The target is a 2-amino-4-hydroxy-6-hydroxymethyldihydropteridine pyrophosphokinase from Pseudomonadota, an enzyme of folate biosynthesis. The site considered here brings its N-terminus together with nearby helix, strand and loop residues.

Target sequence: MYPINYYIALGTNIGNYKNNFSRAVFELKKIGIIVKQANIYQSKPYGFLKQNYFYNSMVQVRSLILPMRFMKELQLIEKKLQKNKKIKNGPRKIDLDIIFCDQKIINKKNLCIPHPGVSKRDFVLLPLKDIAPFFRHPANKKTIKHQLSDLKEYYVIKKLSYCNFV

The starting design is a helical minibinder of 78 residues: MSKEEIEKILQEVIKAYKENDKAKMRALFREAFSKLSKKESKEFIREFRKQLSKKVKTMKESVMAVKIYFILEKVKKE

Structure prediction before any mutation:
Amino acid sequence: MYPINYYIALGTNIGNYKNNFSRAVFELKKIGIIVKQANIYQSKPYGFLKQNYFYNSMVQVRSLILPMRFMKELQLIEKKLQKNKKIKNGPRKIDLDIIFCDQKIINKKNLCIPHPGVSKRDFVLLPLKDIAPFFRHPANKKTIKHQLSDLKEYYVIKKLSYCNFV
Amino acid sequence: MSKEEIEKILQEVIKAYKENDKAKMRALFREAFSKLSKKESKEFIREFRKQLSKKVKTMKESVMAVKIYFILEKVKKE
Repeated sequence: MYPINYYIALGTNIGNYKNNFSRAVFELKKIGIIVKQANIYQSKPYGFLKQNYFYNSMVQVRSLILPMRFMKELQLIEKKLQKNKKIKNGPRKIDLDIIFCDQKIINKKNLCIPHPGVSKRDFVLLPLKDIAPFFRHPANKKTIKHQLSDLKEYYVIKKLSYCNFV
Repeated sequence: MSKEEIEKILQEVIKAYKENDKAKMRALFREAFSKLSKKESKEFIREFRKQLSKKVKTMKESVMAVKIYFILEKVKKE
């Protein structure tokens, strides 16, 4: 039995981002321990009718829960933190995505680790650099710095103050 | 250190965890390490982890185990 380090991206674009992230971290503590927390990054509003800023962060969660079960637990947390309104394609109060699971490579239906979008998203790579600067992508072997240097699009406009959710 | 002595320490650490007494958990590990060489400490950690893993059957116990491992690692580095 060996603890797994999960790198979990947090995202929100409605409500109070500090409260949303604090509530998410509180729930994550029920399935593992929070080892590190990244800074919060603000991105421009995105999409045709969207006017809200996006807020992103990252936490390192150490857990004994295996990846398929851990993904299901994240989905339960996302559901719990939304109101009892089910609006198809509506805004989500919190998104939780598994980015890395140590050096594991998992390509299953409904679970891809590393997350396929990681190397294309500054709002994922910047928080990841805060907490795991020496991490190499297990498939492409690129450092976080190398992945950042390869970016063609930039969404982040502001790095916010470090916020410890513990 | 015998397997039986390690089991007693584990039971005391679990009790301290349930009481939310992090300082007592650290003290138990410090006392154990104070009596061990560097080589013996590695053996202690390996056996302690083995015994703890056998007690994990629920989600709450898995979180407990991860927190205990984290505190053990911190005390070892002291």

All structures and outcomes below come from structure prediction rather than measurement, and real binding may differ. Each round makes a replacement in the current lead, meaning the best design so far, and is judged against it.

## Round 1

Lys67→Leu, in binder helix 4, gives a better predicted binder. The starting design cannot be placed on the target with confidence, whereas the variant settles with Leu67 against target Ile33. Leucine plausibly suits this nonpolar strand residue better than a charged lysine does. The variant becomes the current lead.

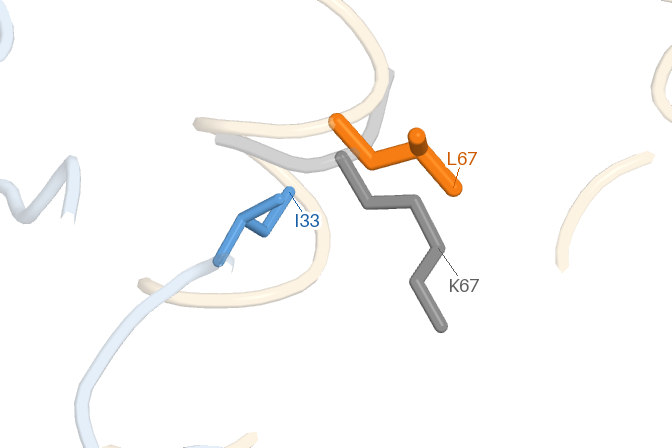
Lys67→Leu near target Ile33, with the old side chain in gray, the new one in orange and target residues in blue. These views use one predicted model apiece and draw its polar contacts as dashes; the discussion ignores those that don't recur across predictions.

## Round 2

With Val66→Leu, also in helix 4, the design underperforms badly in silico. Val66 nestles against target Ile33, Arg62, Ser63 and Leu64, but with leucine there is no reliable binding arrangement. Both side chains are hydrophobic, so leucine's extra length or different branching is the likely problem. Valine stays.

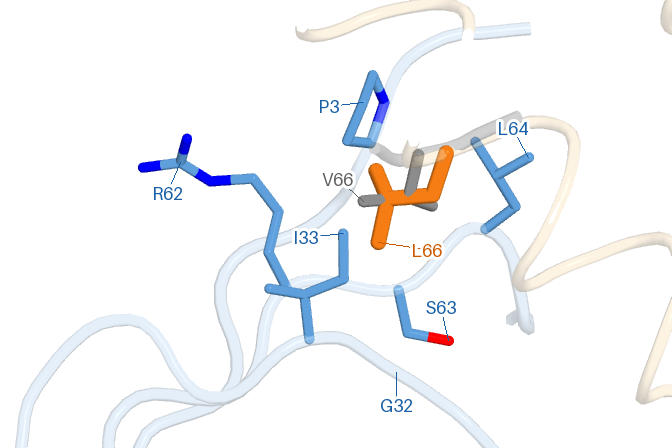
Val66→Leu with target Pro3, Gly32, Ile33, Arg62, Ser63 and Leu64.

## Round 3

Val66→Lys makes a much poorer predicted binder and is dropped. The complex again becomes uncertain. Lysine would bring a long, positively charged side chain into valine's close quarters, beside target Arg62. Taken with the leucine result, this suggests a snug space suited to a compact nonpolar residue.

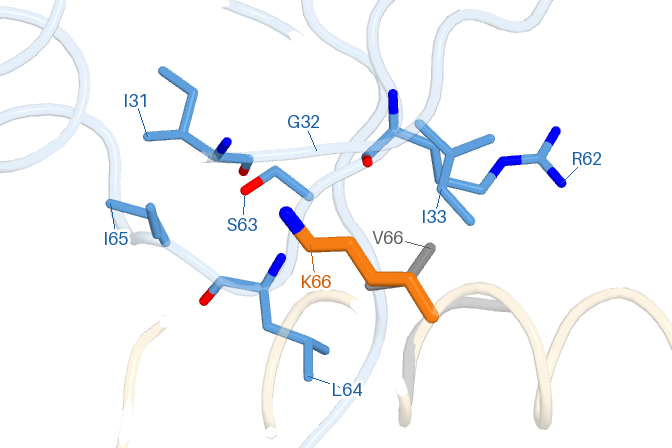
Val66→Lys laid onto the earlier design's pose, with target residues including Ile33, Arg62, Ser63 and Leu64.

## Round 4

Ser53→Met, in helix 3, outperforms the current lead in silico and takes its place. Serine only grazes target Met1, while methionine rests against target Leu64, a residue that binder Tyr69 now stops contacting. The long, flexible thioether side chain probably covers this hydrophobic loop residue well enough to make the exchange worthwhile.

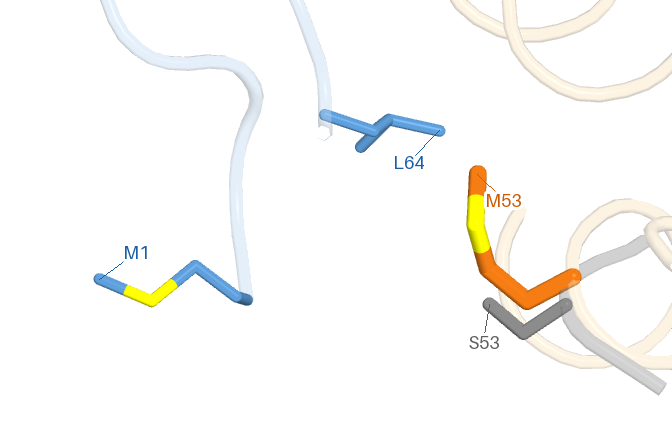
Ser53→Met with target Met1 and Leu64.

## Round 5

Arg49→Ser, in helix 3, leaves predicted binding essentially unchanged. Arginine lies against target Tyr2, whereas serine makes no lasting contact with the target. The Tyr2 contact therefore seems dispensable at this stage. With nothing gained, the current lead keeps arginine.

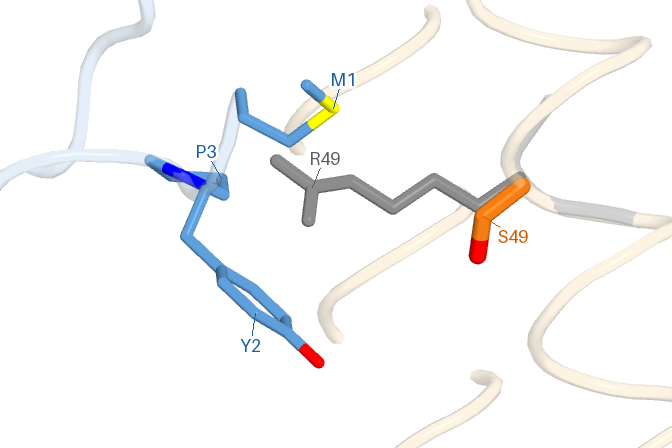
Arg49→Ser with target Met1, Tyr2 and Pro3.

## Round 6

The Arg49→Ile variant is a far poorer predicted binder and is set aside. Where arginine meets target Tyr2, isoleucine leaves the whole placement in doubt. Since serine gives up that contact harmlessly, the cause more likely lies in isoleucine itself, which is hydrophobic and β-branched.

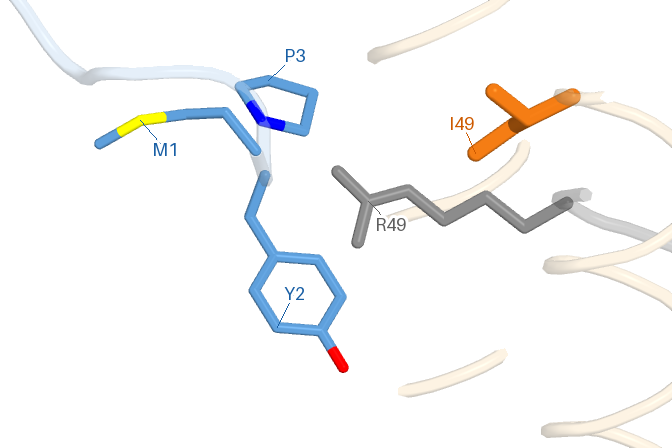
Arg49→Ile laid onto the earlier design's pose, with target Met1, Tyr2 and Pro3.

## Round 7

In silico, Arg49→Leu underperforms by a wide margin. Leucine neither preserves the contact with target Tyr2 nor finds another steady partner. The binder also shifts, pulling its Leu67 off target Ile33. Because leucine is not β-branched, hydrophobicity looks like the liability it shares with isoleucine. Arg49 remains.

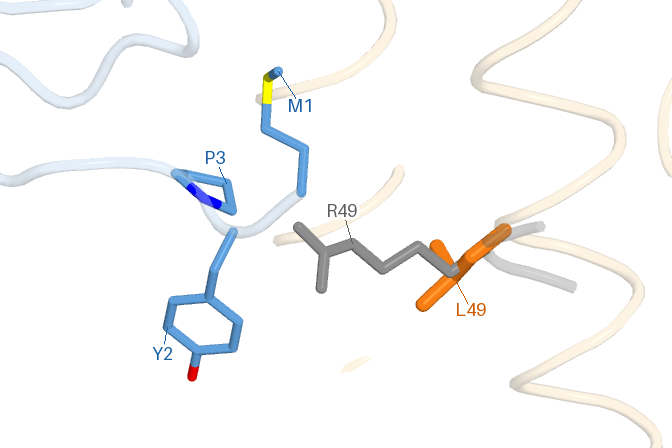
Arg49→Leu with target Met1, Tyr2 and Pro3.

## Round 8

Ser62→Leu, in binder helix 4, yields a much poorer predicted binder and is not kept. The serine only brushes target Leu64, yet with leucine the binder has no dependable position on the target. A light contact need not mean spare room, and the larger side chain may not fit.

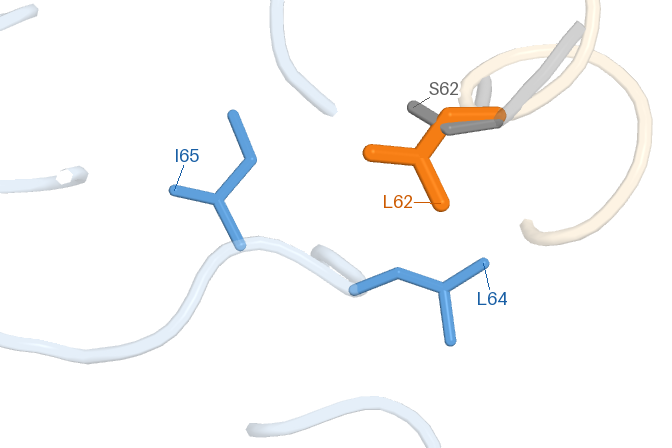
Ser62→Leu laid onto the earlier design's pose, with target Leu64 and Ile65.

## Round 9

The design carrying Ser62→Val underperforms sharply in silico. Valine is smaller than leucine, but exchanging serine's glancing contact with target Leu64 for it still leaves the complex unresolved. Even modest added bulk, or the loss of the hydroxyl, appears costly. The current lead is unchanged.

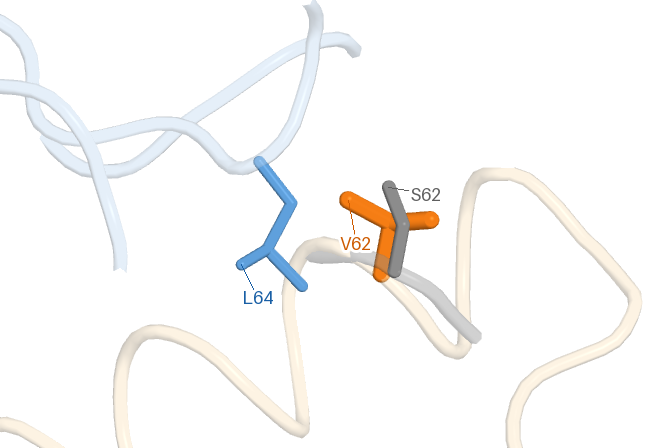
Ser62→Val with target Leu64.

## Round 10

Arg49→Met produces a poorer predicted binder, so arginine is retained. Methionine is long and flexible like arginine, but holds no steady contact with target Tyr2 or its neighbors. All three hydrophobic replacements do worse than serine, suggesting that this position prefers polarity, although the contacts do not show why.

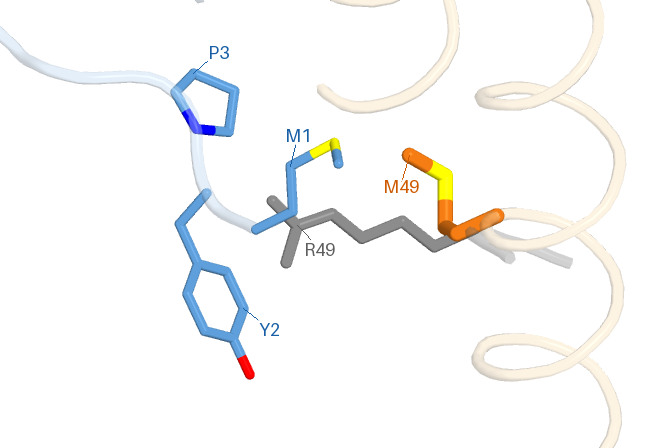
Arg49→Met with target Met1, Tyr2 and Pro3.

## Round 11

Val63→Leu, in binder helix 4, underperforms in silico and is discarded. Valine sits against target Ile31 and Gly32. Leucine keeps these partners and extends to target Lys30 and Ile33, but binder Leu67 and Phe70 both lose their hold on Ile33. The longer side chain seems to widen its own reach at its neighbors' expense.

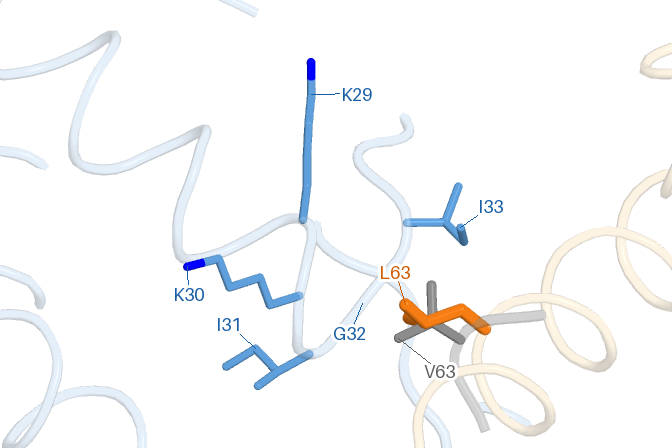
Val63→Leu with target Lys29, Lys30, Ile31, Gly32 and Ile33.

## Round 12

A far poorer predicted binder results from Ser62→Asp. In place of serine's slight contact with target Leu64, aspartate would put a charge by a hydrophobic loop, and no trustworthy arrangement emerges. Charged and nonpolar replacements thus fare alike. All are larger than serine, which points to limited space, and serine stays.

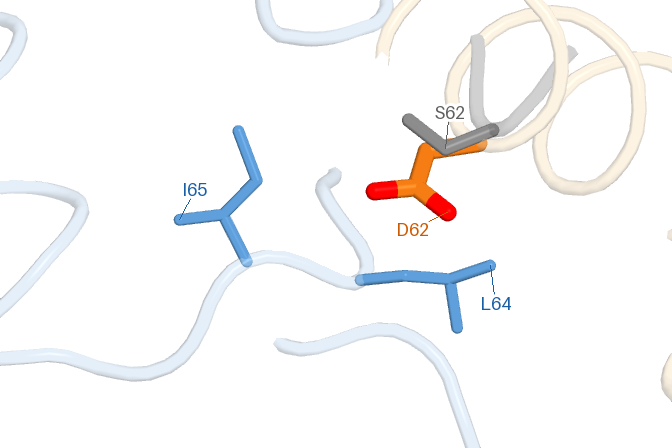
Ser62→Asp with target Leu64 and Ile65.

## Round 13

With Met59→Glu, in helix 4, the binder underperforms heavily in silico. Methionine lies against target Ile31 and Ile65, while the glutamate variant cannot be positioned reliably. Pressing a carboxylate against these isoleucines would probably cost it hydration with little in return. The current lead stands.

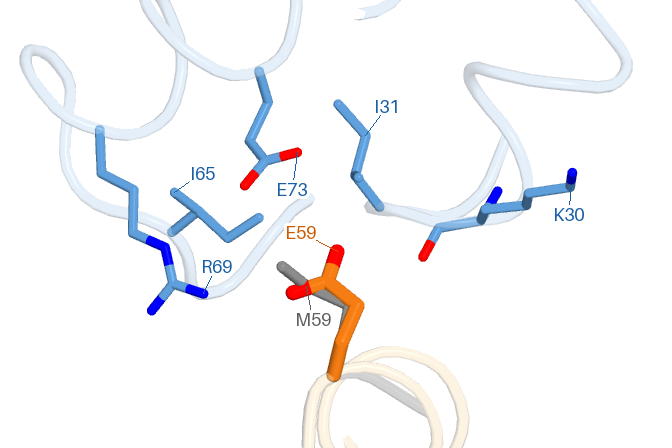
Met59→Glu laid onto the earlier design's pose, with target Lys30, Ile31, Ile65, Arg69 and Glu73.

## Round 14

Met59→Phe is a poorer predicted binder and is not carried forward. The ring keeps methionine's contacts with target Ile31 and Ile65 and also reaches target Arg69 and Glu73. Separately, the binder's own Glu73 gains a hydrogen bond to target Tyr2. These additions do not explain the decline, though a rigid ring may adapt less well than methionine.

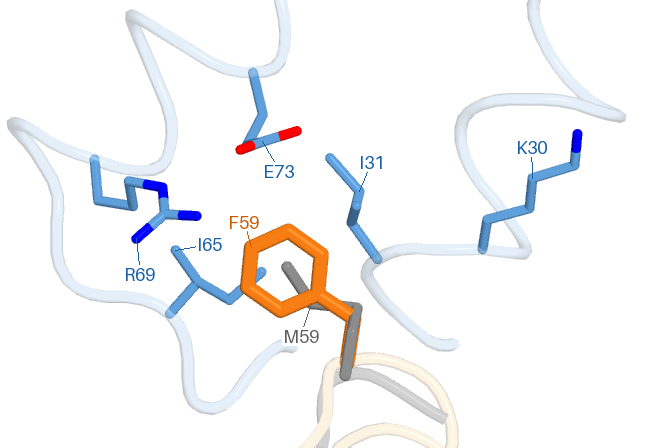
Met59→Phe with target Lys30, Ile31, Ile65, Arg69 and Glu73.

## Round 15

Phe70→Arg, in helix 4, underperforms greatly in silico and is rejected. Phenylalanine lies across target Ile33, Val35 and Arg62, whereas arginine only skims these residues and target Ile34. Its positive charge is probably ill suited both to the nonpolar side chains and to the like charge of target Arg62.

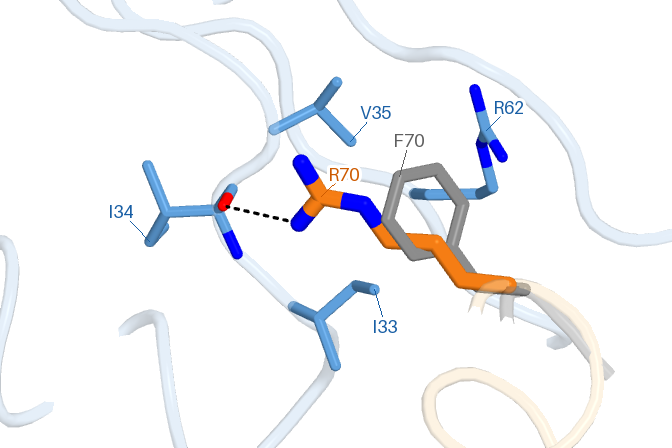
Phe70→Arg with target Ile33, Ile34, Val35 and Arg62.

## Round 16

Phe70→Thr gives a much better predicted binder, which becomes the current lead. Threonine gives up phenylalanine's contact with target Val35, stays against target Ile33, and forms a hydrogen bond to target Arg62 where the ring merely rested on it. With both a methyl and a hydroxyl group, threonine plausibly matches this boundary between nonpolar and charged surface.

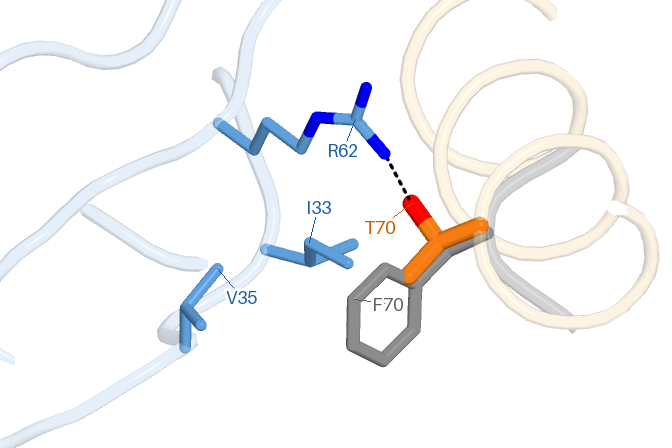
Phe70→Thr with target Ile33, Val35 and Arg62.

## The resulting design

The best design overall carries Ser53→Met + Lys67→Leu + Phe70→Thr. It far outperforms the starting design in silico, and its interface is predicted with confidence.

Final sequence: MSKEEIEKILQEVIKAYKENDKAKMRALFREAFSKLSKKESKEFIREFRKQLMKKVKTMKESVMAVLIYTILEKVKKE

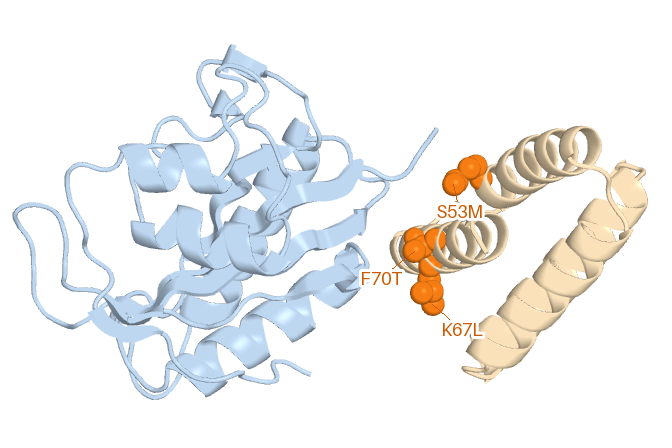
The whole final complex, with the target in pale blue, the binder in pale orange and side chains that differ from the start as orange spheres.

## What the predictions favor

The predictions favor a closely fitted hydrophobic face, supplied mainly by binder helix 4. Val66 sits at its center, against target Pro3, Ile33, Arg62, Ser63 and Leu64. Compact Val63 covers target Ile31 and Gly32, and Leu67 meets target Ile33. Flexible methionines suit the flanks, with Met59 on target Ile31 and Ile65, and Met53 on target Leu64.

Polar chemistry completes the modelled interface. Target Arg62 makes a hydrogen bond with binder Thr70 and a salt bridge with binder Glu73. Binder Arg49 hydrogen-bonds to target Tyr2 and the backbone of target Met1, although serine did about as well there in an earlier design. Binder Tyr69 lies against target Tyr2 and Pro3. Neither Tyr69 nor Glu73 of the binder is tested by replacement.

On the binder, the predictions argue against larger side chains at 62, 63 and 66, hydrophobic ones at 49, glutamate or phenylalanine at 59, and arginine at 70. Reaching more target residues is not itself an advantage. The favored side chains match the local size and polarity of the surface while leaving their neighbors well seated.